Researcher: The target is a helix-turn-helix protein from Cyanobacteriota: MSRKDRRQEGDSPLEDLRLARTELTQDEFCVMIGIPRATYQRWIKGQTDAKPTIKQLKALARLLKIERIDDLPDDFGPRDRSHSQEEVE

The starting binder is a nanobody, numbered sequentially along its chain: QVQLVESGGGLVQPGGSLRLSCVASGFTSRNSEDNWFRQAPGKEREFVAGVSSRSGSTYYADSVKGRFTVSRDDAKNTVYLQMNSLKPEDTGVYYCKRLYFRRSSVLWGQGTQVTVSS

Co-folded model of the target and the binder:
């Protein structure tokens, strides 16, 4: 029925930035940063730790308009729900 | 339901200014990120400017840096785009876009036309 129920487990800051700041599909986004889509999927699902190369990180920052290191997500995997205090409708 | 409505577009001469507004209804601006995009005829929609609800940090496309200012008024649930020193290449339909992080929902406004012509 609803695909939004399947996406709650992919609550990834990286995926949020792609959705918010670009109109690129995951395939297009991955091509532009230079990673396989399967690797991206494992990162945003938290199946493996994200370990981008410096080149890939620079491409990410350019695409997402991230100018300061402090603005990079510390973890590309799903957010820790125990730290969320913004659960409003 | 959450809706986004842009306004403030129009016809302006090169060097002029316009202020766009994007009013959100439904949910507050909490836990969200707002971005402006634009689309010129025959071109793909492109990022213009954005503001993060967490840090309040603003960020801009290189083509508008120094000329455009994005801001947010949480009390009015409104996002603004102040556009100064407008150029013909700024012509297009301007859209506001909001992502609510917890819901992973992307919302678009209907757009407002900006035309910069001598």
């Amino acid at each position: 029925m609803s695909r939004k129920d399947r996406r709650q487990e992919g609550d990834s800051p990286l995926e949020d930035l792609r959705l918010a700041r670009t109109e690129l599909t995951q395939d297009e986004f991955c091509v532009m940063i230079g990673i396989p889509r399967a690797t991206y999927q494992r990162w945003i699902k938290g199946q493996t730790d994200a370990k981008p190369t410096i080149k890939q990180l620079k491409a990410l920052a350019r695409l997402l308009k991230i100018e300061r290191i402090d603005d990079l997500p510390d973890d590309f995997g799903p957010r820790d729900r125990s730290h969320s205090q913004e659960e409003v409708e | 339901q959450v809706q986004l409505v842009e306004s403030g577009g129009g016809l302006v001469q090169p060097g002029g200014s316009l202020r766009l507004s994007c009013v959100a209804s439904g949910f507050t601006s909490r836990n969200s990120e707002d971005n402006w995009f634009r689309q010129a005829p025959g071109k793909e929609r492109e990022f213009v400017a954005g503001v993060s609800s967490r840090s309040g940090s603003t960020y801009y496309a290189d083509s508008v840096k120094g000329r455009f200012t994005v801001s947010r008024d949480d009390a009015k649930n409104t996002v603004y785009l102040q556009m100064n020193s407008l150029k013909p290449e700024d012509t297009g339909v301007y859209y506001c876009k909001r992502l609510y992080f917890r819901r992973s929902s992307v919302l678009w406004g209907q757009g407002t036309q900006v035309t910069v012509s001598s």

Where does it sit?

Modeller: All structures and binding effects here are computed, not measured. The nanobody covers the target's helical D16, L19, A20 and R21, plus loop residues T22, E23, K65 and E67. Each mutant is compared with the parent sequence, meaning the best design so far.

Researcher: Before I put N31→R with L99→E on the order sheet, tell me: does it hurt binding?

Modeller: Yes, predicted binding suffers badly, and no reliable complex emerges. N31 in CDR1 has no lasting contact, but L99 in CDR3 lies against the target's D16 and A20. Placing glutamate beside that aspartate is the likelier problem, though the mutations aren't separated.

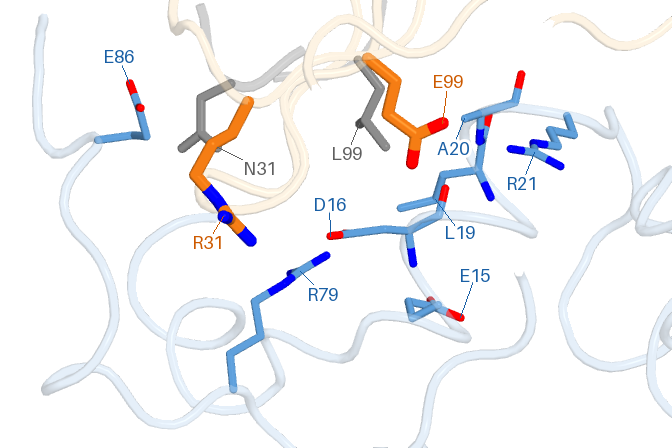
N31→R and L99→E overlaid on the parent's pose near target D16, L19 and A20, with old side chains gray, new ones orange and target residues blue. These views use one predicted model apiece and draw its polar contacts as dashes; the text follows the consensus of the predictions, so the two can differ.

Researcher: If the binder carried F27→L and E33→Q, would binding get stronger?

Modeller: No, it is predicted to stay about the same. CDR1 position 27 is off the interface either way. E33, also in CDR1, touches the target's A20 and forms a salt bridge with R21. Glutamine hydrogen-bonds to R21 instead, although in a different pose. The parent stays.

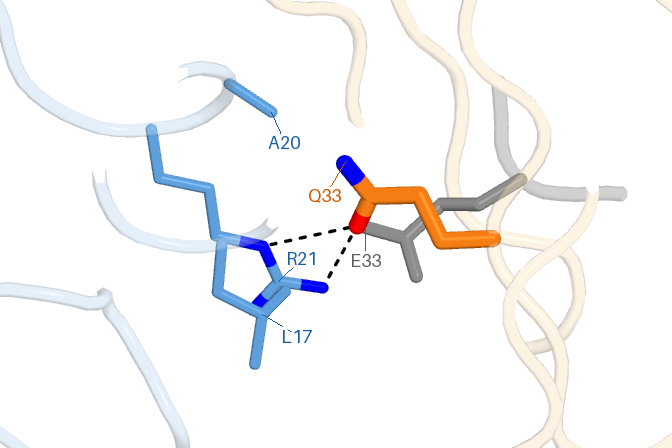
E33→Q beside target A20 and R21.

Researcher: Assess whether the S104→R, V106→I mutant is likely to gain or lose affinity.

Modeller: Likely to gain, so it becomes the parent sequence. In CDR3, S104 only grazes the target's R7. Arginine forms salt bridges with E15 and D16, hydrogen-bonds to the backbone of E9 and G10, and rests against G10, E15 and L19. Isoleucine keeps valine's contact with L19, while framework F37 loses the target's T22 and E23. Positive charge reaching an acidic patch plausibly explains the gain, but neither mutation appears alone.

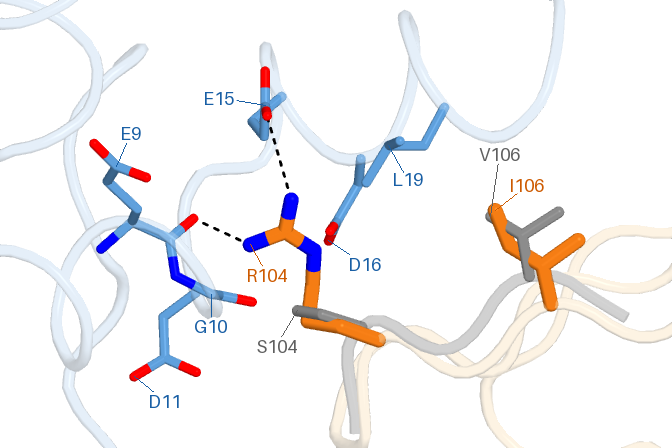
S104→R and V106→I with target E9, G10, E15, D16 and L19.

Researcher: Would F101→P with R102→D hurt binding?

Modeller: Yes, the predicted loss is large, with no dependable pose. In the parent's CDR3, F101 leans on the target's D16, and R102 hydrogen-bonds to the backbone of S84 in the target's tail. Proline may distort the loop, or aspartate may suit the acid-rich tail poorly.

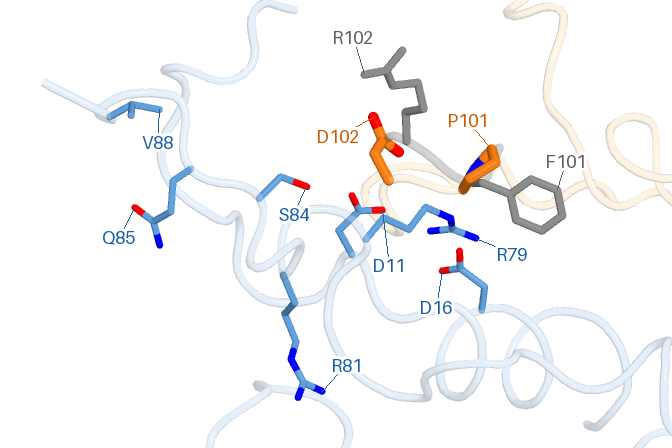
F101→P and R102→D near target D16, R81 and S84.

Researcher: Would E33→D alone make binding stronger?

Modeller: No, it is expected to weaken sharply, and the model cannot place the binder with confidence. E33 lies against the target's A20 and R21 and pairs with the arginine's charge. Aspartate keeps the negative charge but is one carbon shorter, which suggests that reach matters here.

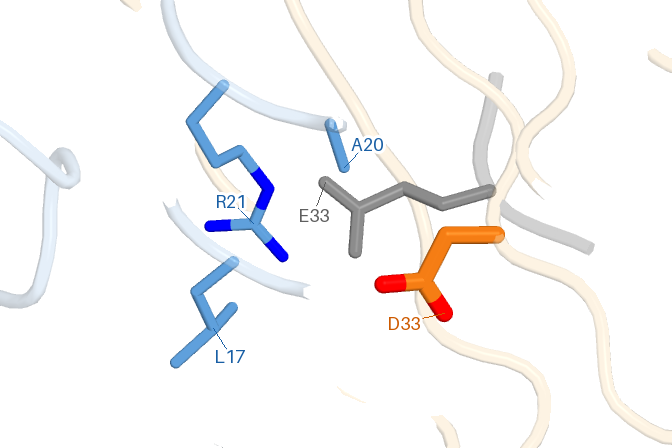
E33→D beside target A20 and R21.

Researcher: Is the R54→V, K97→R mutant likely to gain or lose affinity?

Modeller: Likely to lose a great deal, with no trustworthy pose. R54 in CDR2 merely sits near the target's like-charged R79. K97 in CDR3 hydrogen-bonds to the backbone of target L19, A20 and T22. Lysine's compact tip may fit among those carbonyls where arginine's broad one cannot, though the valine could contribute too.

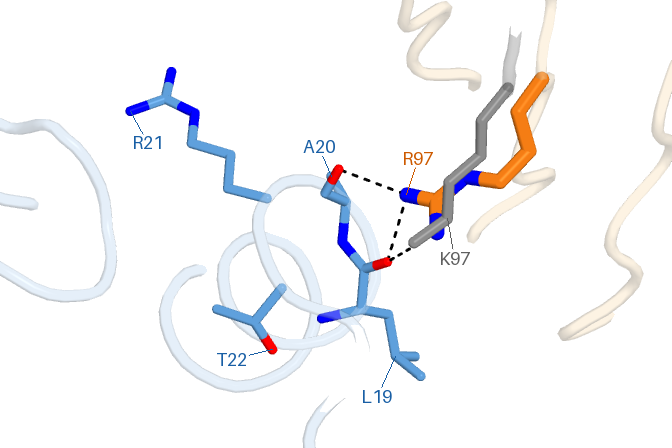
K97→R with target L19, A20 and T22.

Researcher: Before I order L99→F with R104→K, does it hurt binding?

Modeller: No, it is predicted to help, and both mutations enter the parent sequence. Phenylalanine covers the same target residues as leucine, D16, L19 and A20, with a larger surface. Lysine gives up arginine's contacts with E9, G10, E15 and L19, keeps the D16 salt bridge and adds one with D11. The binder's F37 loses touch with R21. Fuller packing or better charge placement could each explain the gain.

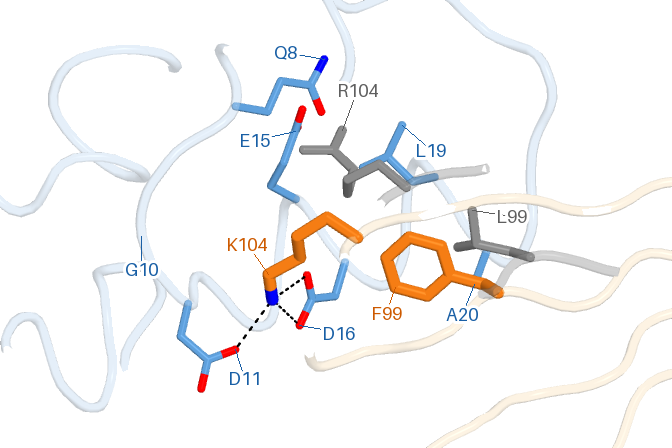
L99→F and R104→K with target D11, D16, L19 and A20.

Researcher: If the binder carried S32→Y, would binding strengthen?

Modeller: No, predicted binding stays about level, so the parent stands. Neither residue at this CDR1 position keeps contact with the target. Elsewhere, the binder's F37 and F47 settle against R21, and K104 against D16, without evident benefit.

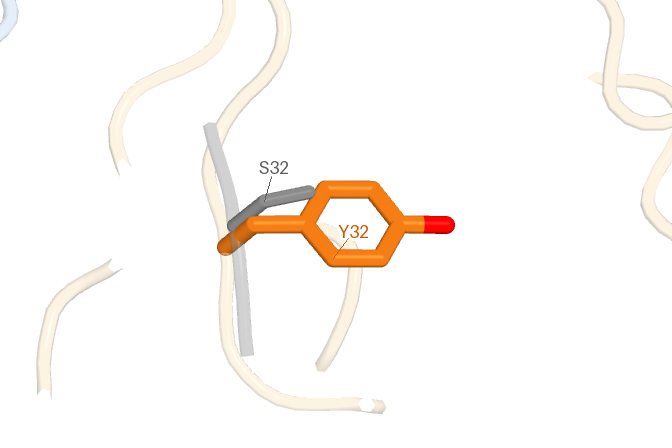
S32→Y, with no target residue close enough to draw.

Researcher: Assess the F27→L, E33→A mutant.

Modeller: It is likely to lose much of its affinity. Position 27 still makes no contact. Alanine at 33 forfeits the salt bridge with the target's R21 and only brushes A20, and the binder's K97 stops packing against A20. Since F27→L is tolerated alongside E33→Q, alanine is the probable cause. Position 33 seems to need a long polar side chain.

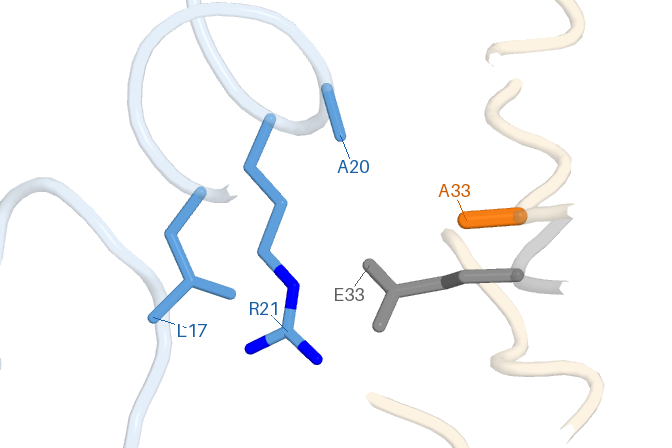
E33→A beside target A20 and R21.

Researcher: Does Y59→F with Y100→F hurt binding?

Modeller: No, the prediction is essentially neutral, and the parent is unchanged. Y59 in CDR2 lies against the target's R21 and hydrogen-bonds to it. Phenylalanine keeps only the packing, so the hydroxyl looks dispensable. Position 100 in CDR3 stays off the interface.

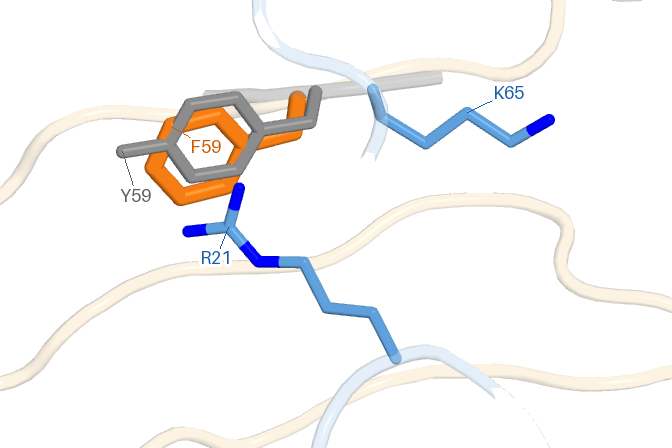
Y59→F near target R21 and K65.

Researcher: Would S52→N strengthen binding?

Modeller: No, computed binding is about the same, so it isn't kept. Neither serine nor asparagine at this CDR2 position engages the target. The binder's F37 and F47 again meet R21, to no apparent effect.

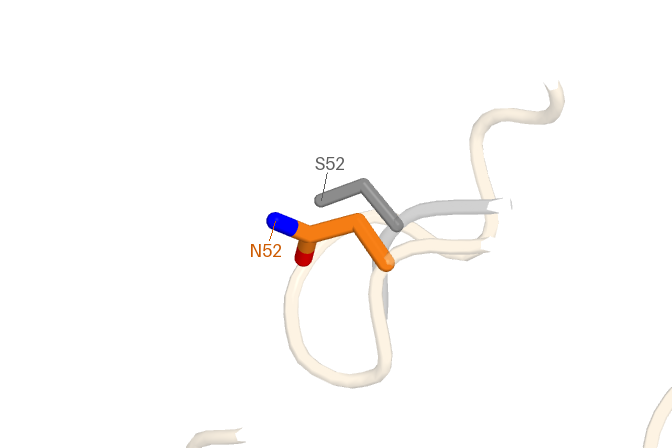
S52→N, with no target residue near enough to show.

Researcher: Is R30→S with F101→N likely to gain or lose affinity?

Modeller: Likely neither, and the parent stays. R30 in CDR1 skims the target's E89, whereas serine hydrogen-bonds to the backbone of E86. Asparagine replaces F101's packing on D16 with glancing contacts to D11, D16 and E87. The binder's K104 also closes on D16, and E33 shifts its packing from R21 to A20. The ring at 101 appears unnecessary.

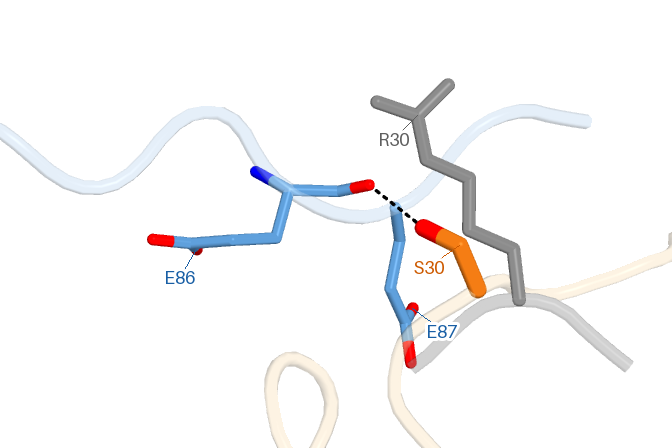
R30→S near target E86 and E87.

Researcher: Before Y100→D with R103→T goes on the order sheet, does it hurt binding?

Modeller: No, it is predicted to be neutral, and isn't carried forward. Neither CDR3 position holds a target contact before or after, which probably explains why a more negative charge is tolerated there.

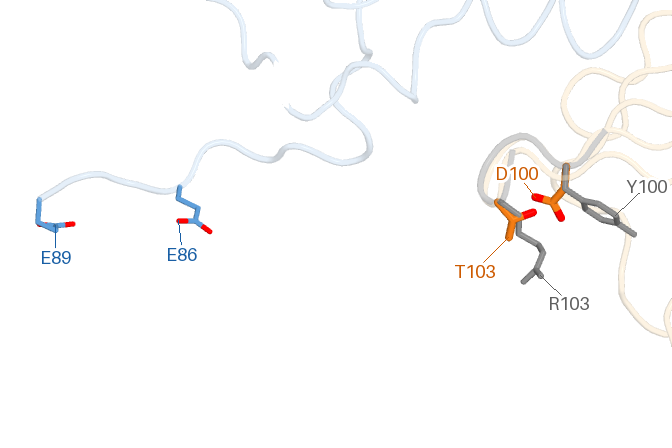
Y100→D and R103→T with target E86 and E89.

Researcher: If the binder carried F101→L, would binding get stronger?

Modeller: Yes, it is predicted to, and this mutant becomes the parent sequence. Phenylalanine presses against the target's D16, while leucine only brushes D16 and R79. The binder's E33 moves its packing from R21 to A20, but that also happens in the neutral mutant carrying F101→N. The contacts don't explain this gain.

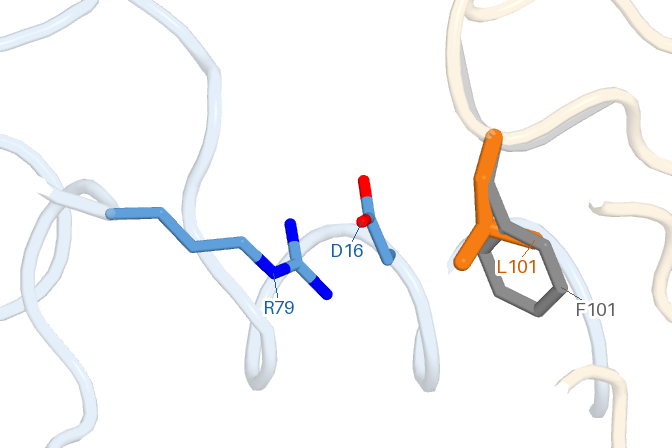
F101→L near target D16 and R79.

Researcher: Assess whether N35→Q with I106→R gains or loses affinity.

Modeller: It is likely to lose affinity. N35 in CDR1 hydrogen-bonds to the target's A20 backbone, and the longer glutamine just grazes A20 and R21. Arginine replaces I106's nonpolar contact with L19 by a hydrogen bond to its backbone. The pose shifts: the binder's Y59 and Y60 reach E67, but K97 loses its bonds to L19 and A20, and framework R45 its salt bridge with E23. Either mutation could be responsible.

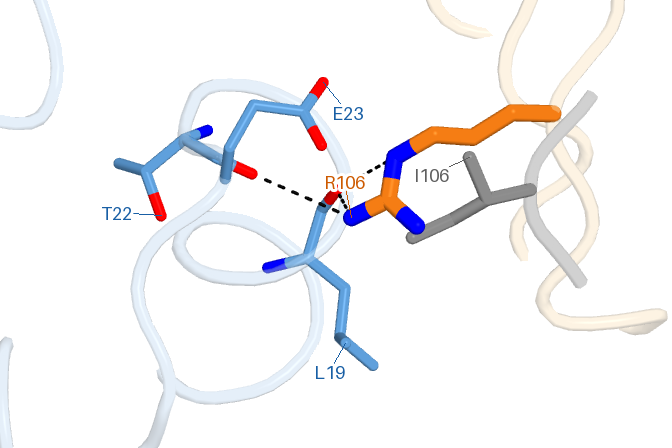
I106→R with target L19, T22 and E23.

Researcher: Does F99→D with L101→F hurt binding?

Modeller: Yes, predicted binding falls steeply, leaving no credible pose. L101→F only restores a residue from the previous parent, so the collapse points to aspartate. It replaces a ring covering the target's D16, L19 and A20 with a charge that probably repels D16, echoing the mutant with L99→E.

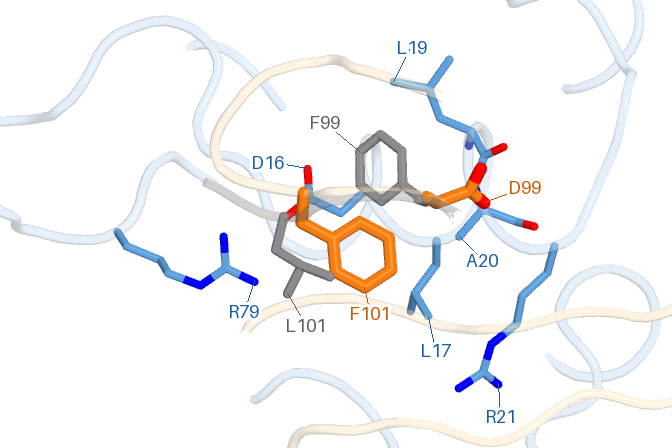
F99→D and L101→F overlaid on the parent's pose near target D16, L19 and A20.

Researcher: Would Y59→F with L101→D make binding stronger?

Modeller: No, it is expected to stay about the same, so the parent remains. Phenylalanine still rests on the target's R21, but loses the hydrogen bond and the contact with target K65. Where leucine makes only light contact, aspartate sits near the like-charged D16 and forms a salt bridge with R81. Those effects may offset each other.

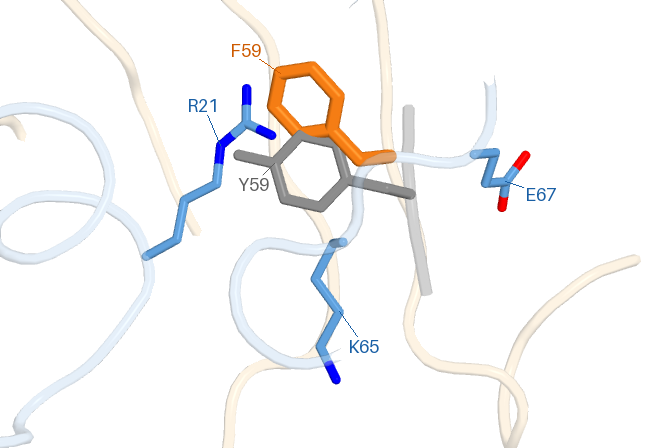
Y59→F with target R21, K65 and E67.

Researcher: Is the Y59→K mutant likely to gain or lose affinity?

Modeller: Likely to lose heavily, with no convincing complex. Y59 lies against the target's R21 and K65. Lysine removes the ring and would bring a positive charge to two others. With phenylalanine tolerated, the position appears to favor an uncharged aromatic.

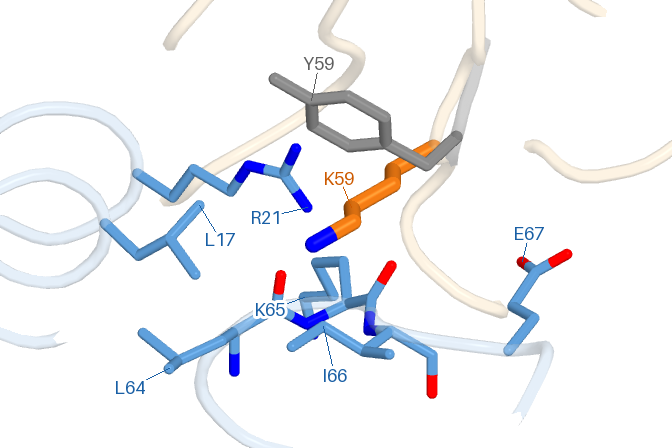
Y59→K overlaid on the parent's pose near target R21, K65 and E67.

Researcher: Which design comes out best overall?

Modeller: The one carrying L99→F, F101→L, S104→K and V106→I. Its predicted binding is far better than the start's, with a confidently modelled interface: QVQLVESGGGLVQPGGSLRLSCVASGFTSRNSEDNWFRQAPGKEREFVAGVSSRSGSTYYADSVKGRFTVSRDDAKNTVYLQMNSLKPEDTGVYYCKRFYLRRKSILWGQGTQVTVSS

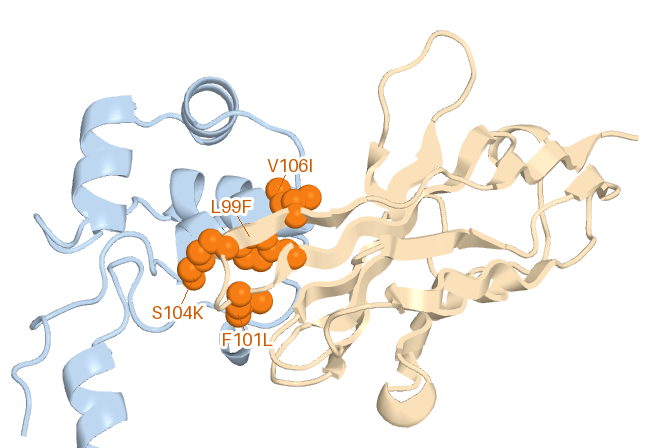
The final complex, target pale blue and binder pale orange, with side chains that differ from the start as orange spheres.

Researcher: So what does this target want from a binder?

Modeller: The predictions favor nonpolar cover for its helix, with binder F99 over D16, L19 and A20 and I106 against L19. They favor a positive side chain at 104 for the acidic patch around D11 and D16, and K97 and N35 for the exposed backbone around A20. Target R21 suits a long polar residue at 33 and an aromatic at 59. Leucine does best at 101, for unclear reasons. In the framework, R45 and W108 meet target E23, F47 meets target K65, and the binder's own K65 pairs with E67, though none of these is varied.

The predictions argue against acids at 99, short side chains at 33 and lysine at 59. Less certainly, because they come in pairs, they disfavor K97→R with R54→V, F101→P with R102→D, and N35→Q with I106→R. The substitutions at 27, 30, 32, 52, 100 and 103 appear to offer little.